Substitutions in an antibody Fv against an archaeal cysteine methyltransferase

The target is a cysteine methyltransferase from Archaea, possibly a single domain of it: MSANKKQKVKEKVYFFLKKIPKGKVTTYKAIANACNISPRQVGKILSENPYYNVPCHRVVRSDGNVGGFTWEEKQNQKKKITLLKKEGVNIKGKKILNFKQVFLYP

The starting Fv, numbered sequentially along each chain, is: VH: DVQLVESGGGLVQPGGSLRLSCTVSGISVSTASFTWVRQAPGKGLEYIGYIFSTGSTYYADSVKGRFTISKDTSKNTVYLQMNSLRAEDTAVYYCARSRYRPIGFSLWGQGTLVTVSS VL: DIQMTQSPSTLSASVGDRVTITCQSSQNLTSPFQVSWYQQKPGKAPKLLIYWTDELESGVPSRFSGSGSGTEFTLTISSLQPDDFATYYCAGGLSVSNITFGQGTKLEIK

This is the structural model for those sequences.
Amino acid sequence: MSANKKQKVKEKVYFFLKKIPKGKVTTYKAIANACNISPRQVGKILSENPYYNVPCHRVVRSDGNVGGFTWEEKQNQKKKITLLKKEGVNIKGKKILNFKQVFLYP
Amino acid sequence: DVQLVESGGGLVQPGGSLRLSCTVSGISVSTASFTWVRQAPGKGLEYIGYIFSTGSTYYADSVKGRFTISKDTSKNTVYLQMNSLRAEDTAVYYCARSRYRPIGFSLWGQGTLVTVSS
Amino acid sequence: DIQMTQSPSTLSASVGDRVTITCQSSQNLTSPFQVSWYQQKPGKAPKLLIYWTDELESGVPSRFSGSGSGTEFTLTISSLQPDDFATYYCAGGLSVSNITFGQGTKLEIK
Repeated sequence: MSANKKQKVKEKVYFFLKKIPKGKVTTYKAIANACNISPRQVGKILSENPYYNVPCHRVVRSDGNVGGFTWEEKQNQKKKITLLKKEGVNIKGKKILNFKQVFLYP
Repeated sequence: DVQLVESGGGLVQPGGSLRLSCTVSGISVSTASFTWVRQAPGKGLEYIGYIFSTGSTYYADSVKGRFTISKDTSKNTVYLQMNSLRAEDTAVYYCARSRYRPIGFSLWGQGTLVTVSS
Repeated sequence: DIQMTQSPSTLSASVGDRVTITCQSSQNLTSPFQVSWYQQKPGKAPKLLIYWTDELESGVPSRFSGSGSGTEFTLTISSLQPDDFATYYCAGGLSVSNITFGQGTKLEIK
């Protein structure tokens, strides 16, 4: 994939994610399907998100597990969980309890 | 303990070049993100640019095209290459660890003075 | 670039006072991640106090707090201590290419 095409895919991922509002989540898989890339590629793209109004913390795993958070040097799942809870997402341990009610397709 | 030590500052003529180093200890530059911020004498703070742990770089408009941020993992060092220097680039230059992206510059070095004067 | 306008530019206060420093952004900031606060003493590097609008950095005394949303953000010191006389900066950003510090607020002993 050329550098120009890679950049276009990144911007598409950010565009879809910008639409996920406070209190809702989406998944790596849902974004991956929308952008015709793998969920692992989505994770890599989110780790380099340069935009502060693109809510990377709202992307979780399709099994309802909160997953990792790459906004710090180490995985900081605690901060991701804290942010989601502040936004009204019900979480116990690492699992979203109201997943079906808060999940959105991009 | 994580430490950042800037070096390479000094006197340089307008139009000249200078490379600053930020030597990092206590953490690998391959797993951390860093920023450069400068402060002109008696003035406030000015953001310069950012390097992600993955190596991707971004710059403020005021330095874009003249300054380049890079890193060398074998030396555990972040660099600021400054070209086409101007009098208004005179400042203390700080490197900082960007632990809380996007604007959480958690740990700063002591700074290194760059003076651009003929 | 986003503009971050601090007020007041200089603040005189006594030990024990409650002080509030305000930072206004030229654009609506839709996320808490877009604002941080720093303390700087003469001849020293800045020190992070508050990140993500209201999260206290480790080792920062609990008398410091941050708040705000939209275009108005505040740093509050609930009971001023001698160590708190310094210059304070907010930082705001839209992206890693668009980060602006406020012009600073010098907090002086009365």

All structures and binding outcomes here are computed predictions, and none has been measured in an assay.

With H:R101->Y and L:L94->Y (H: marks the heavy chain, L: the light, and target residues go unprefixed), affinity will probably decrease. In the starting design H:R101, in CDR-H3, hydrogen-bonds to the backbone of S47 and N49 and lies against W71, while L:L94, in CDR-L3, makes a main-chain hydrogen bond with Y52. The variant cannot be placed reliably, so we cannot see which tyrosine is responsible.

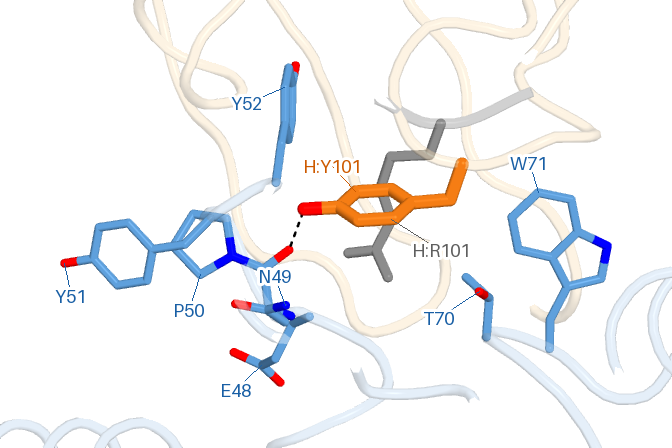
H:R101->Y near target residues E48 to Y52, T70 and W71, with the old side chain gray, the new one orange and the target blue. Throughout, dashed lines are the polar contacts of just the one model drawn; some don't hold up in repeat predictions, and the text doesn't count them.

The variant with H:Y100->P, H:P102->D and L:L94->Y is modelled as a stronger binder. Position H:100 gives up its packing on E72 and K79, and H:102 loses its backbone hydrogen bond to Y52, but H:R101 gains C56 and F69 and H:F52 gains P50. L:Y94 keeps the main-chain bond. Moving the proline may reshape CDR-H3 favorably, though no single substitution can take the credit. All three are carried forward.

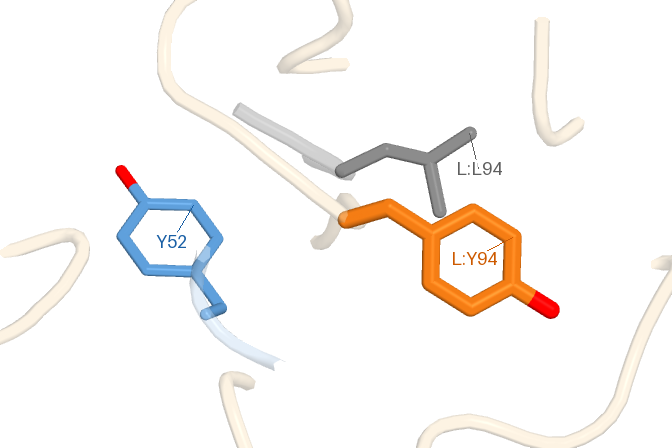
L:L94->Y beside target Y52.

H:R101->Y with L:F33->L may make the binder weaker than the best design so far. The tyrosine still covers F69 and W71 but loses the arginine's contact with C56 and its hydrogen bond to the L46 backbone. In CDR-L1, L:F33 has no consistent contact at this stage, and leucine only grazes Y52, H57 and L83. The salt bridge from H:R99 to E72 also disappears, so the cost may be partly indirect.

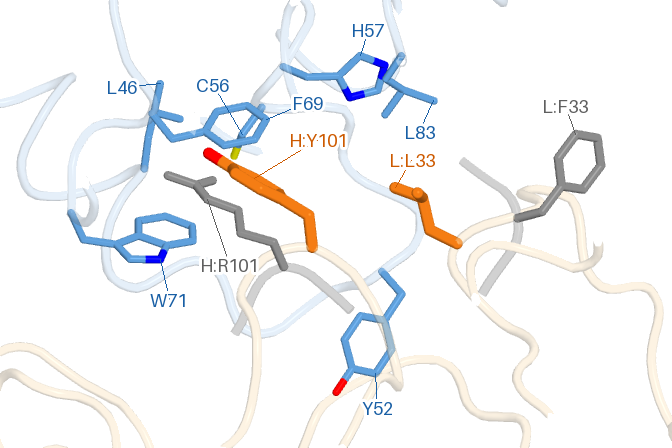
H:R101->Y and L:F33->L with target L46, Y52, C56, H57, F69, W71 and L83.

Combining H:R97->S and L:G93->R is predicted to destabilize the complex severely. H:R97 forms a salt bridge from CDR-H3 to E73, which a short, neutral serine cannot replace. L:G93 sits at the edge of Y52, where there may be little room for arginine. Either could matter, and the model offers no dependable arrangement to distinguish them.

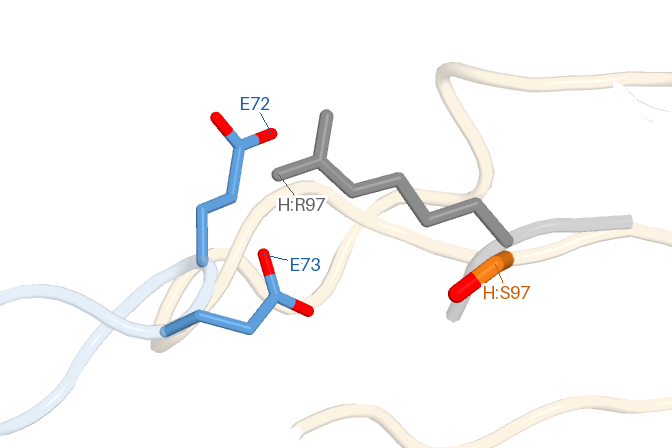
H:R97->S near target E72 and E73, with the variant laid onto the earlier design's pose.

Following H:T54->K and L:S95->M, computed binding is essentially unaltered. In CDR-H2, the lysine largely loses the threonine's packing on E48 and forms no salt bridge despite its complementary charge. In CDR-L3, methionine keeps the serine's contact with Y51 and extends to P50. A small loss may offset a small gain, or neither may matter. The pair is not kept.

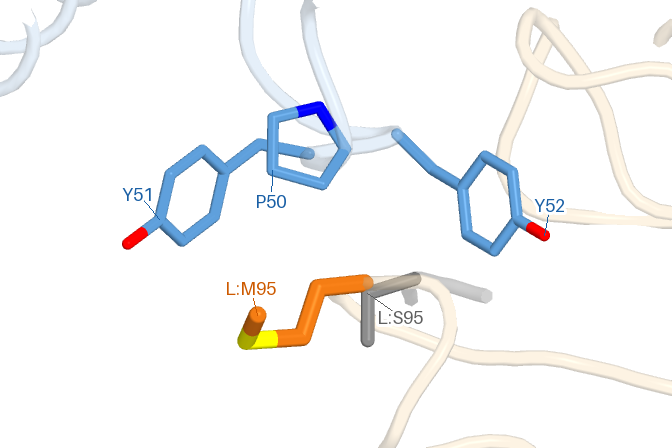
L:S95->M with target P50, Y51 and Y52.

With H:R97->M and H:S98->T, affinity will probably fall sharply, and the binder has no well-defined position on the target. Methionine has much of arginine's length but no charge to offer E73, while H:S98 only brushes that glutamate. Both variants that remove H:R97 fare very poorly, suggesting that its salt bridge matters, although each carries a second substitution.

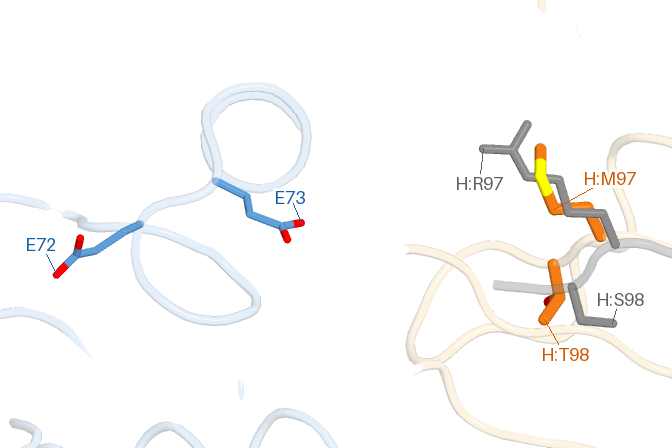
H:R97->M and H:S98->T near target E72 and E73.

The variant with H:T54->D and L:S31->D looks like a much weaker binder in the model. H:T54 rests on E48, so aspartate there would put two negative charges together. L:S31 lies lightly against Y52 and N53, where a carboxylate might be costly to bury. Both explanations are inferred from the unchanged design, since the variant does not dock convincingly.

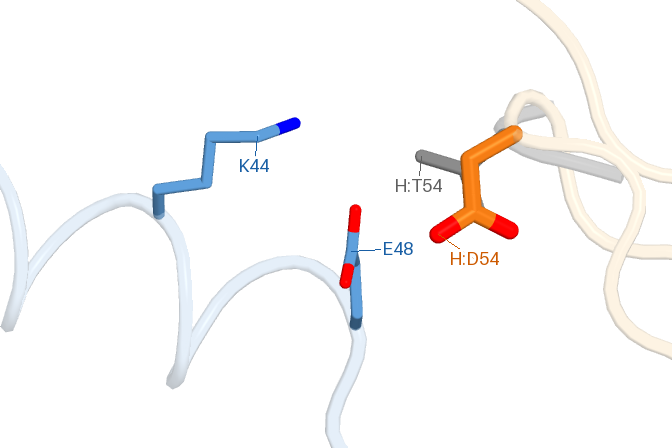
H:T54->D near target K44 and E48, with the variant laid onto the earlier design's pose.

H:S98->A with H:I103->V is expected to make the binder bind more tightly. These CDR-H3 trims change little locally: alanine skims E73 as serine does, and valine packs on Y52 as isoleucine does. Elsewhere L:P32 gains L83 and H:R101 loses W71. The contacts do not really explain the improvement, but the variant becomes the best design so far.

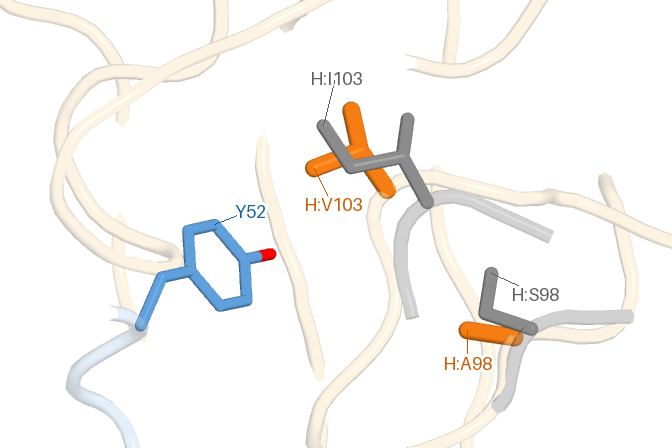
H:I103->V and H:S98->A, with target Y52.

Together, H:S33->Y and L:S31->L are predicted to stabilize the complex. The tyrosine, in CDR-H1, is only marginally in contact with S47 and E73. The clearer change is in CDR-L1, where a serine that hardly reaches R58 becomes a leucine lying along N53, V54 and P55. L:Y94 also gains N53, while H:R101 loses C56, L:P32 loses L83 and L:F33 loses Y52. Covering the largely nonpolar V54 and P55 plausibly outweighs those losses, and both substitutions stay.

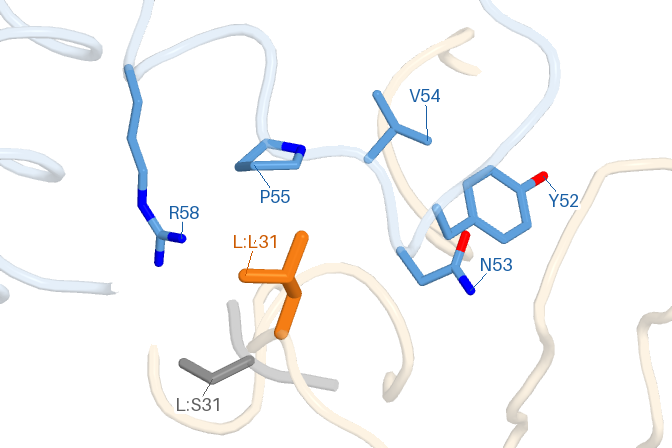
L:S31->L with target Y52, N53, V54, P55 and R58.

Following L:F33->Y and L:I99->L, modelled binding is enhanced. Phenylalanine at L:33 packs on H57 and L83. Tyrosine leaves L83, packs on Y52, P55 and H57, and hydrogen-bonds to H57 itself and to the backbone of C56 and H57, at a helical stretch of the target. L:L99 simply preserves the contact with Y52, and heavy-chain contacts with E48, E72 and C56 appear. The added hydroxyl is the likeliest source of the gain, though it is not tested alone. Both are carried forward.

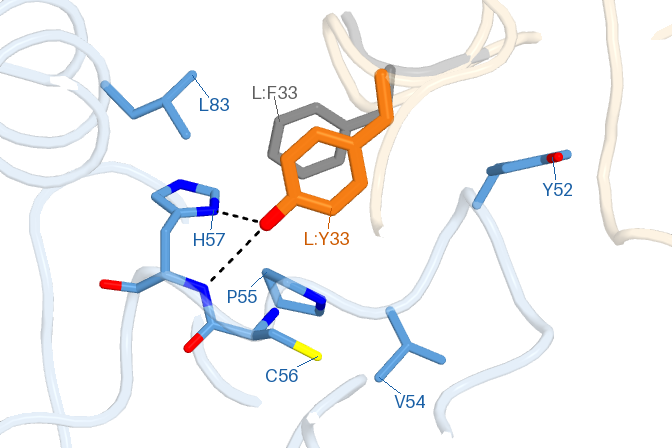
L:F33->Y with target Y52, V54, P55, C56, H57 and L83.

With H:R101->Y and L:Y94->N, affinity will probably stay about where it is. H:R101 now packs on C56 and F69 and hydrogen-bonds to the T70 backbone. Tyrosine keeps that packing, adds L46 and bonds to the L46 backbone instead, apparently an even trade in this setting. L:N94 retains the bond to Y52, which needs only main-chain atoms. The best design so far is unchanged.

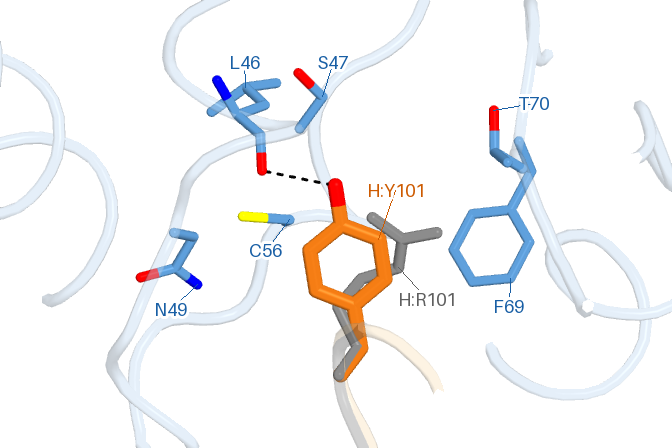
H:R101->Y with target L46, S47, N49, C56, F69 and T70.

The variant with H:R101->Y and L:Q34->W is modelled as a far weaker binder. Here the tyrosine packs on C56 and F69 without any backbone hydrogen bond. L:Q34 contacts Y52 and N53, whereas tryptophan keeps only Y52. Nearby, L:L31 loses V54 and L:Y33 loses Y52, and H:R99 no longer packs on E72. Since the previous variant tolerates H:Y101, I suspect that the bulky indole disturbs CDR-L1.

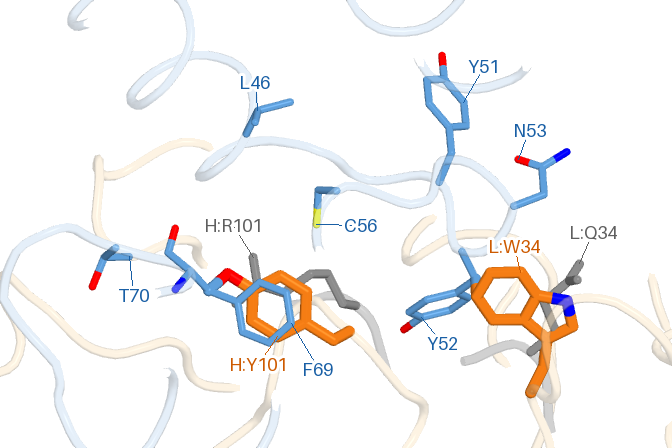
H:R101->Y and L:Q34->W with target L46, Y51, Y52, N53, C56, F69 and T70.

H:Y58->F with L:W52->L may weaken binding. Phenylalanine packs on P50 just as the tyrosine does. In CDR-L2, however, L:W52 spans F69, W71, K79 and L83, bridging a target loop and helix, and leucine reaches only W71 and L83. Other contacts shift in both directions, including a new hydrogen bond from H:S106 to E72, but the loss of that broad aromatic surface seems the best explanation.

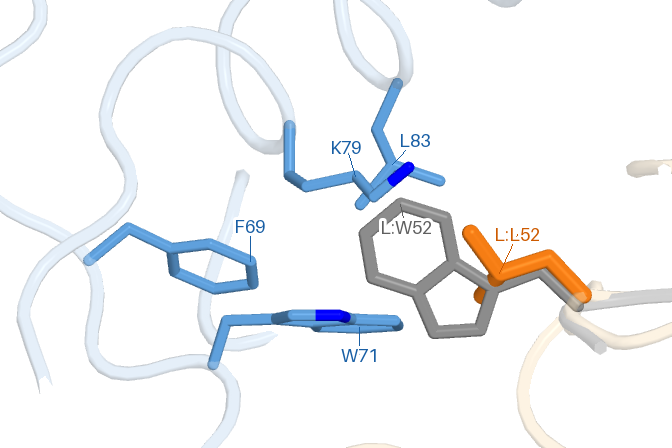
L:W52->L with target F69, W71, K79 and L83.

Pairing H:I27->F with L:Y94->V leaves the predicted stability of the complex about the same. In CDR-H1, phenylalanine turns a glancing contact with E73 into proper packing, and H:R97 adds a salt bridge to E72, without evident benefit. Valine at L:94 keeps the main-chain bond to Y52, as leucine, tyrosine and asparagine do. Neither substitution is adopted.

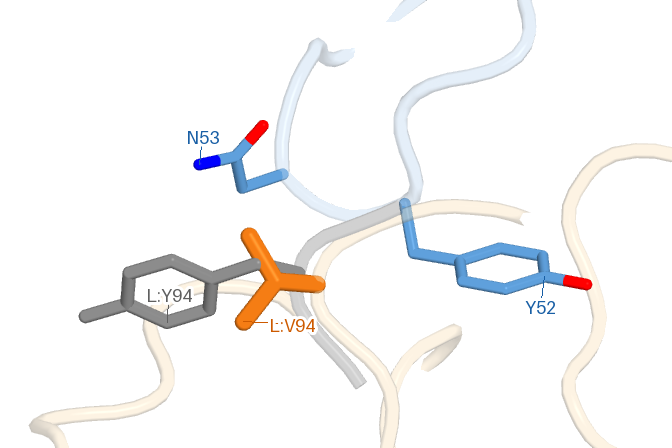
L:Y94->V with target Y52 and N53.

Following H:P100->T, L:Y51->H and L:S95->R, computed binding is greatly reduced, and no trustworthy complex emerges. H:P100 has only slight contact with T70 and W71 but may hold CDR-H3 in shape. The framework residue L:Y51 packs on W71 and hydrogen-bonds to K79, which a shorter histidine might not reach. Arginine at L:95 brings bulk and charge beside target Y51. The three effects cannot be separated.

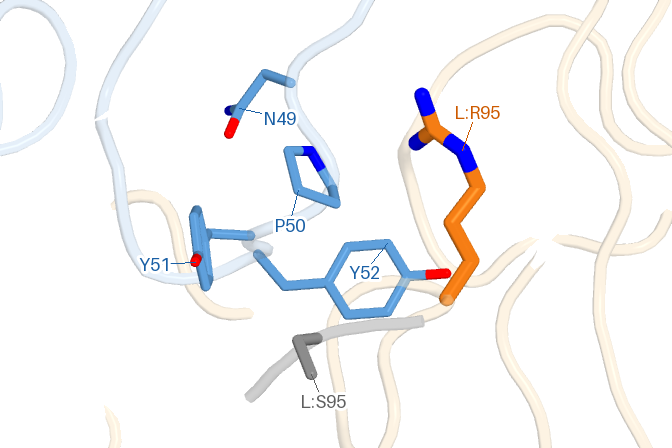
L:S95->R near target N49, P50, Y51 and Y52, with the variant laid onto the earlier design's pose.

With H:Y50->F and H:R99->F, affinity will probably drop steeply. Either ring at H:50 makes only faint contact with Y52. H:R99 lies against W71 and E72 and forms a salt bridge with the latter, while phenylalanine keeps only W71. H:R97 also loses its packing on E72. Although H:R101 gains a bond to the L46 backbone and the acidic L:E57 is no longer close to E72, neither appears to compensate for the lost charge pair.

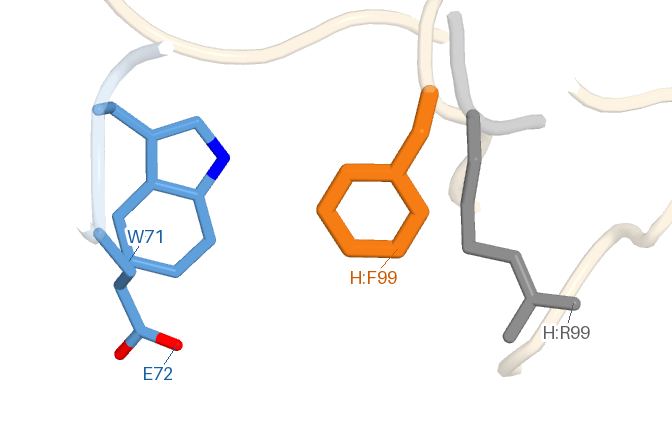
H:R99->F with target W71 and E72.

The variant with L:Y33->N and L:V96->P is predicted to be a much weaker binder, with no reliable placement. Asparagine is probably too short to reproduce the tyrosine's packing and its hydrogen bonds to C56 and H57. L:V96 packs on P50 and Y52 and makes a main-chain hydrogen bond with P50, which proline, lacking an amide hydrogen, could not donate. Either substitution might be enough.

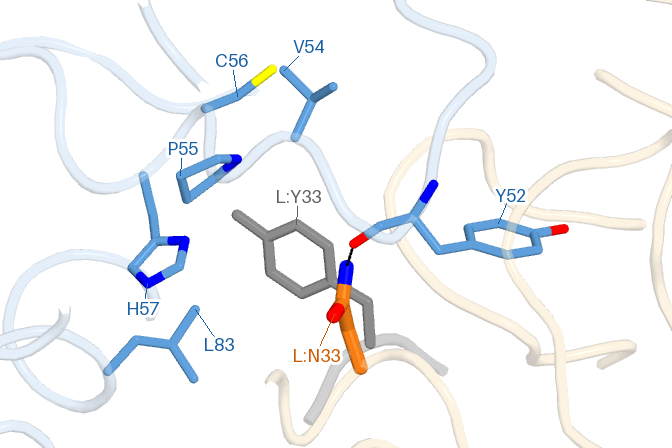
L:Y33->N with target Y52, V54, P55, C56, H57 and L83.

The best design overall is therefore the one reached with L:F33->Y and L:I99->L, which also carries H:S33->Y, H:S98->A, H:Y100->P, H:P102->D, H:I103->V, L:S31->L and L:L94->Y. It is predicted to bind far better than the start, with a confidently modelled interface.

Its sequence is: VH: DVQLVESGGGLVQPGGSLRLSCTVSGISVSTAYFTWVRQAPGKGLEYIGYIFSTGSTYYADSVKGRFTISKDTSKNTVYLQMNSLRAEDTAVYYCARARPRDVGFSLWGQGTLVTVSS VL: DIQMTQSPSTLSASVGDRVTITCQSSQNLTLPYQVSWYQQKPGKAPKLLIYWTDELESGVPSRFSGSGSGTEFTLTISSLQPDDFATYYCAGGYSVSNLTFGQGTKLEIK

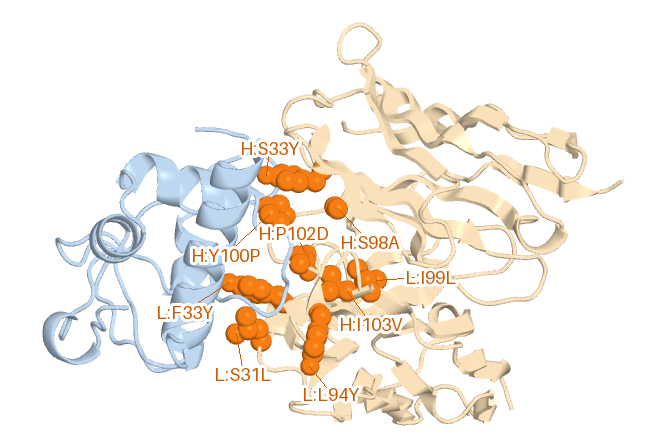
The whole final complex, with the target pale blue, the binder pale orange and side chains that differ from the start as orange spheres.

The predictions favor a binder that wraps the target loop from N49 to P55. Y52 is surrounded by H:V103, L:Y33, L:Q34, L:V96 and L:L99, and P50 is covered by aromatics at H:52 and H:58. CDR-L3 holds this loop through main-chain bonds at L:94, where several side chains serve, and at L:96. Next to it, the models favor a nonpolar side chain at L:31 over V54 and P55, and a tyrosine at L:33 that can both pack and hydrogen-bond at C56 and H57.

Across F69, W71, K79 and L83, the favored partners are large aromatics, L:W52 and L:Y51. The acidic E72 and E73 are best met by arginines at H:99 and H:97, while L:D54 and L:E55 pair with K86 throughout from the starting to the final model, though they are never varied. H:101 suits a long side chain that packs on C56 and F69 and reaches the target backbone, with tyrosine matching arginine in only one setting.

The substitutions to avoid, bearing in mind that each is seen only in combination, are those that remove the arginines at H:97 or H:99, shrink L:Y33, L:Y51 or L:W52, add bulk at L:34 or L:93, put proline at L:96, or place an acid at L:31 or opposite E48.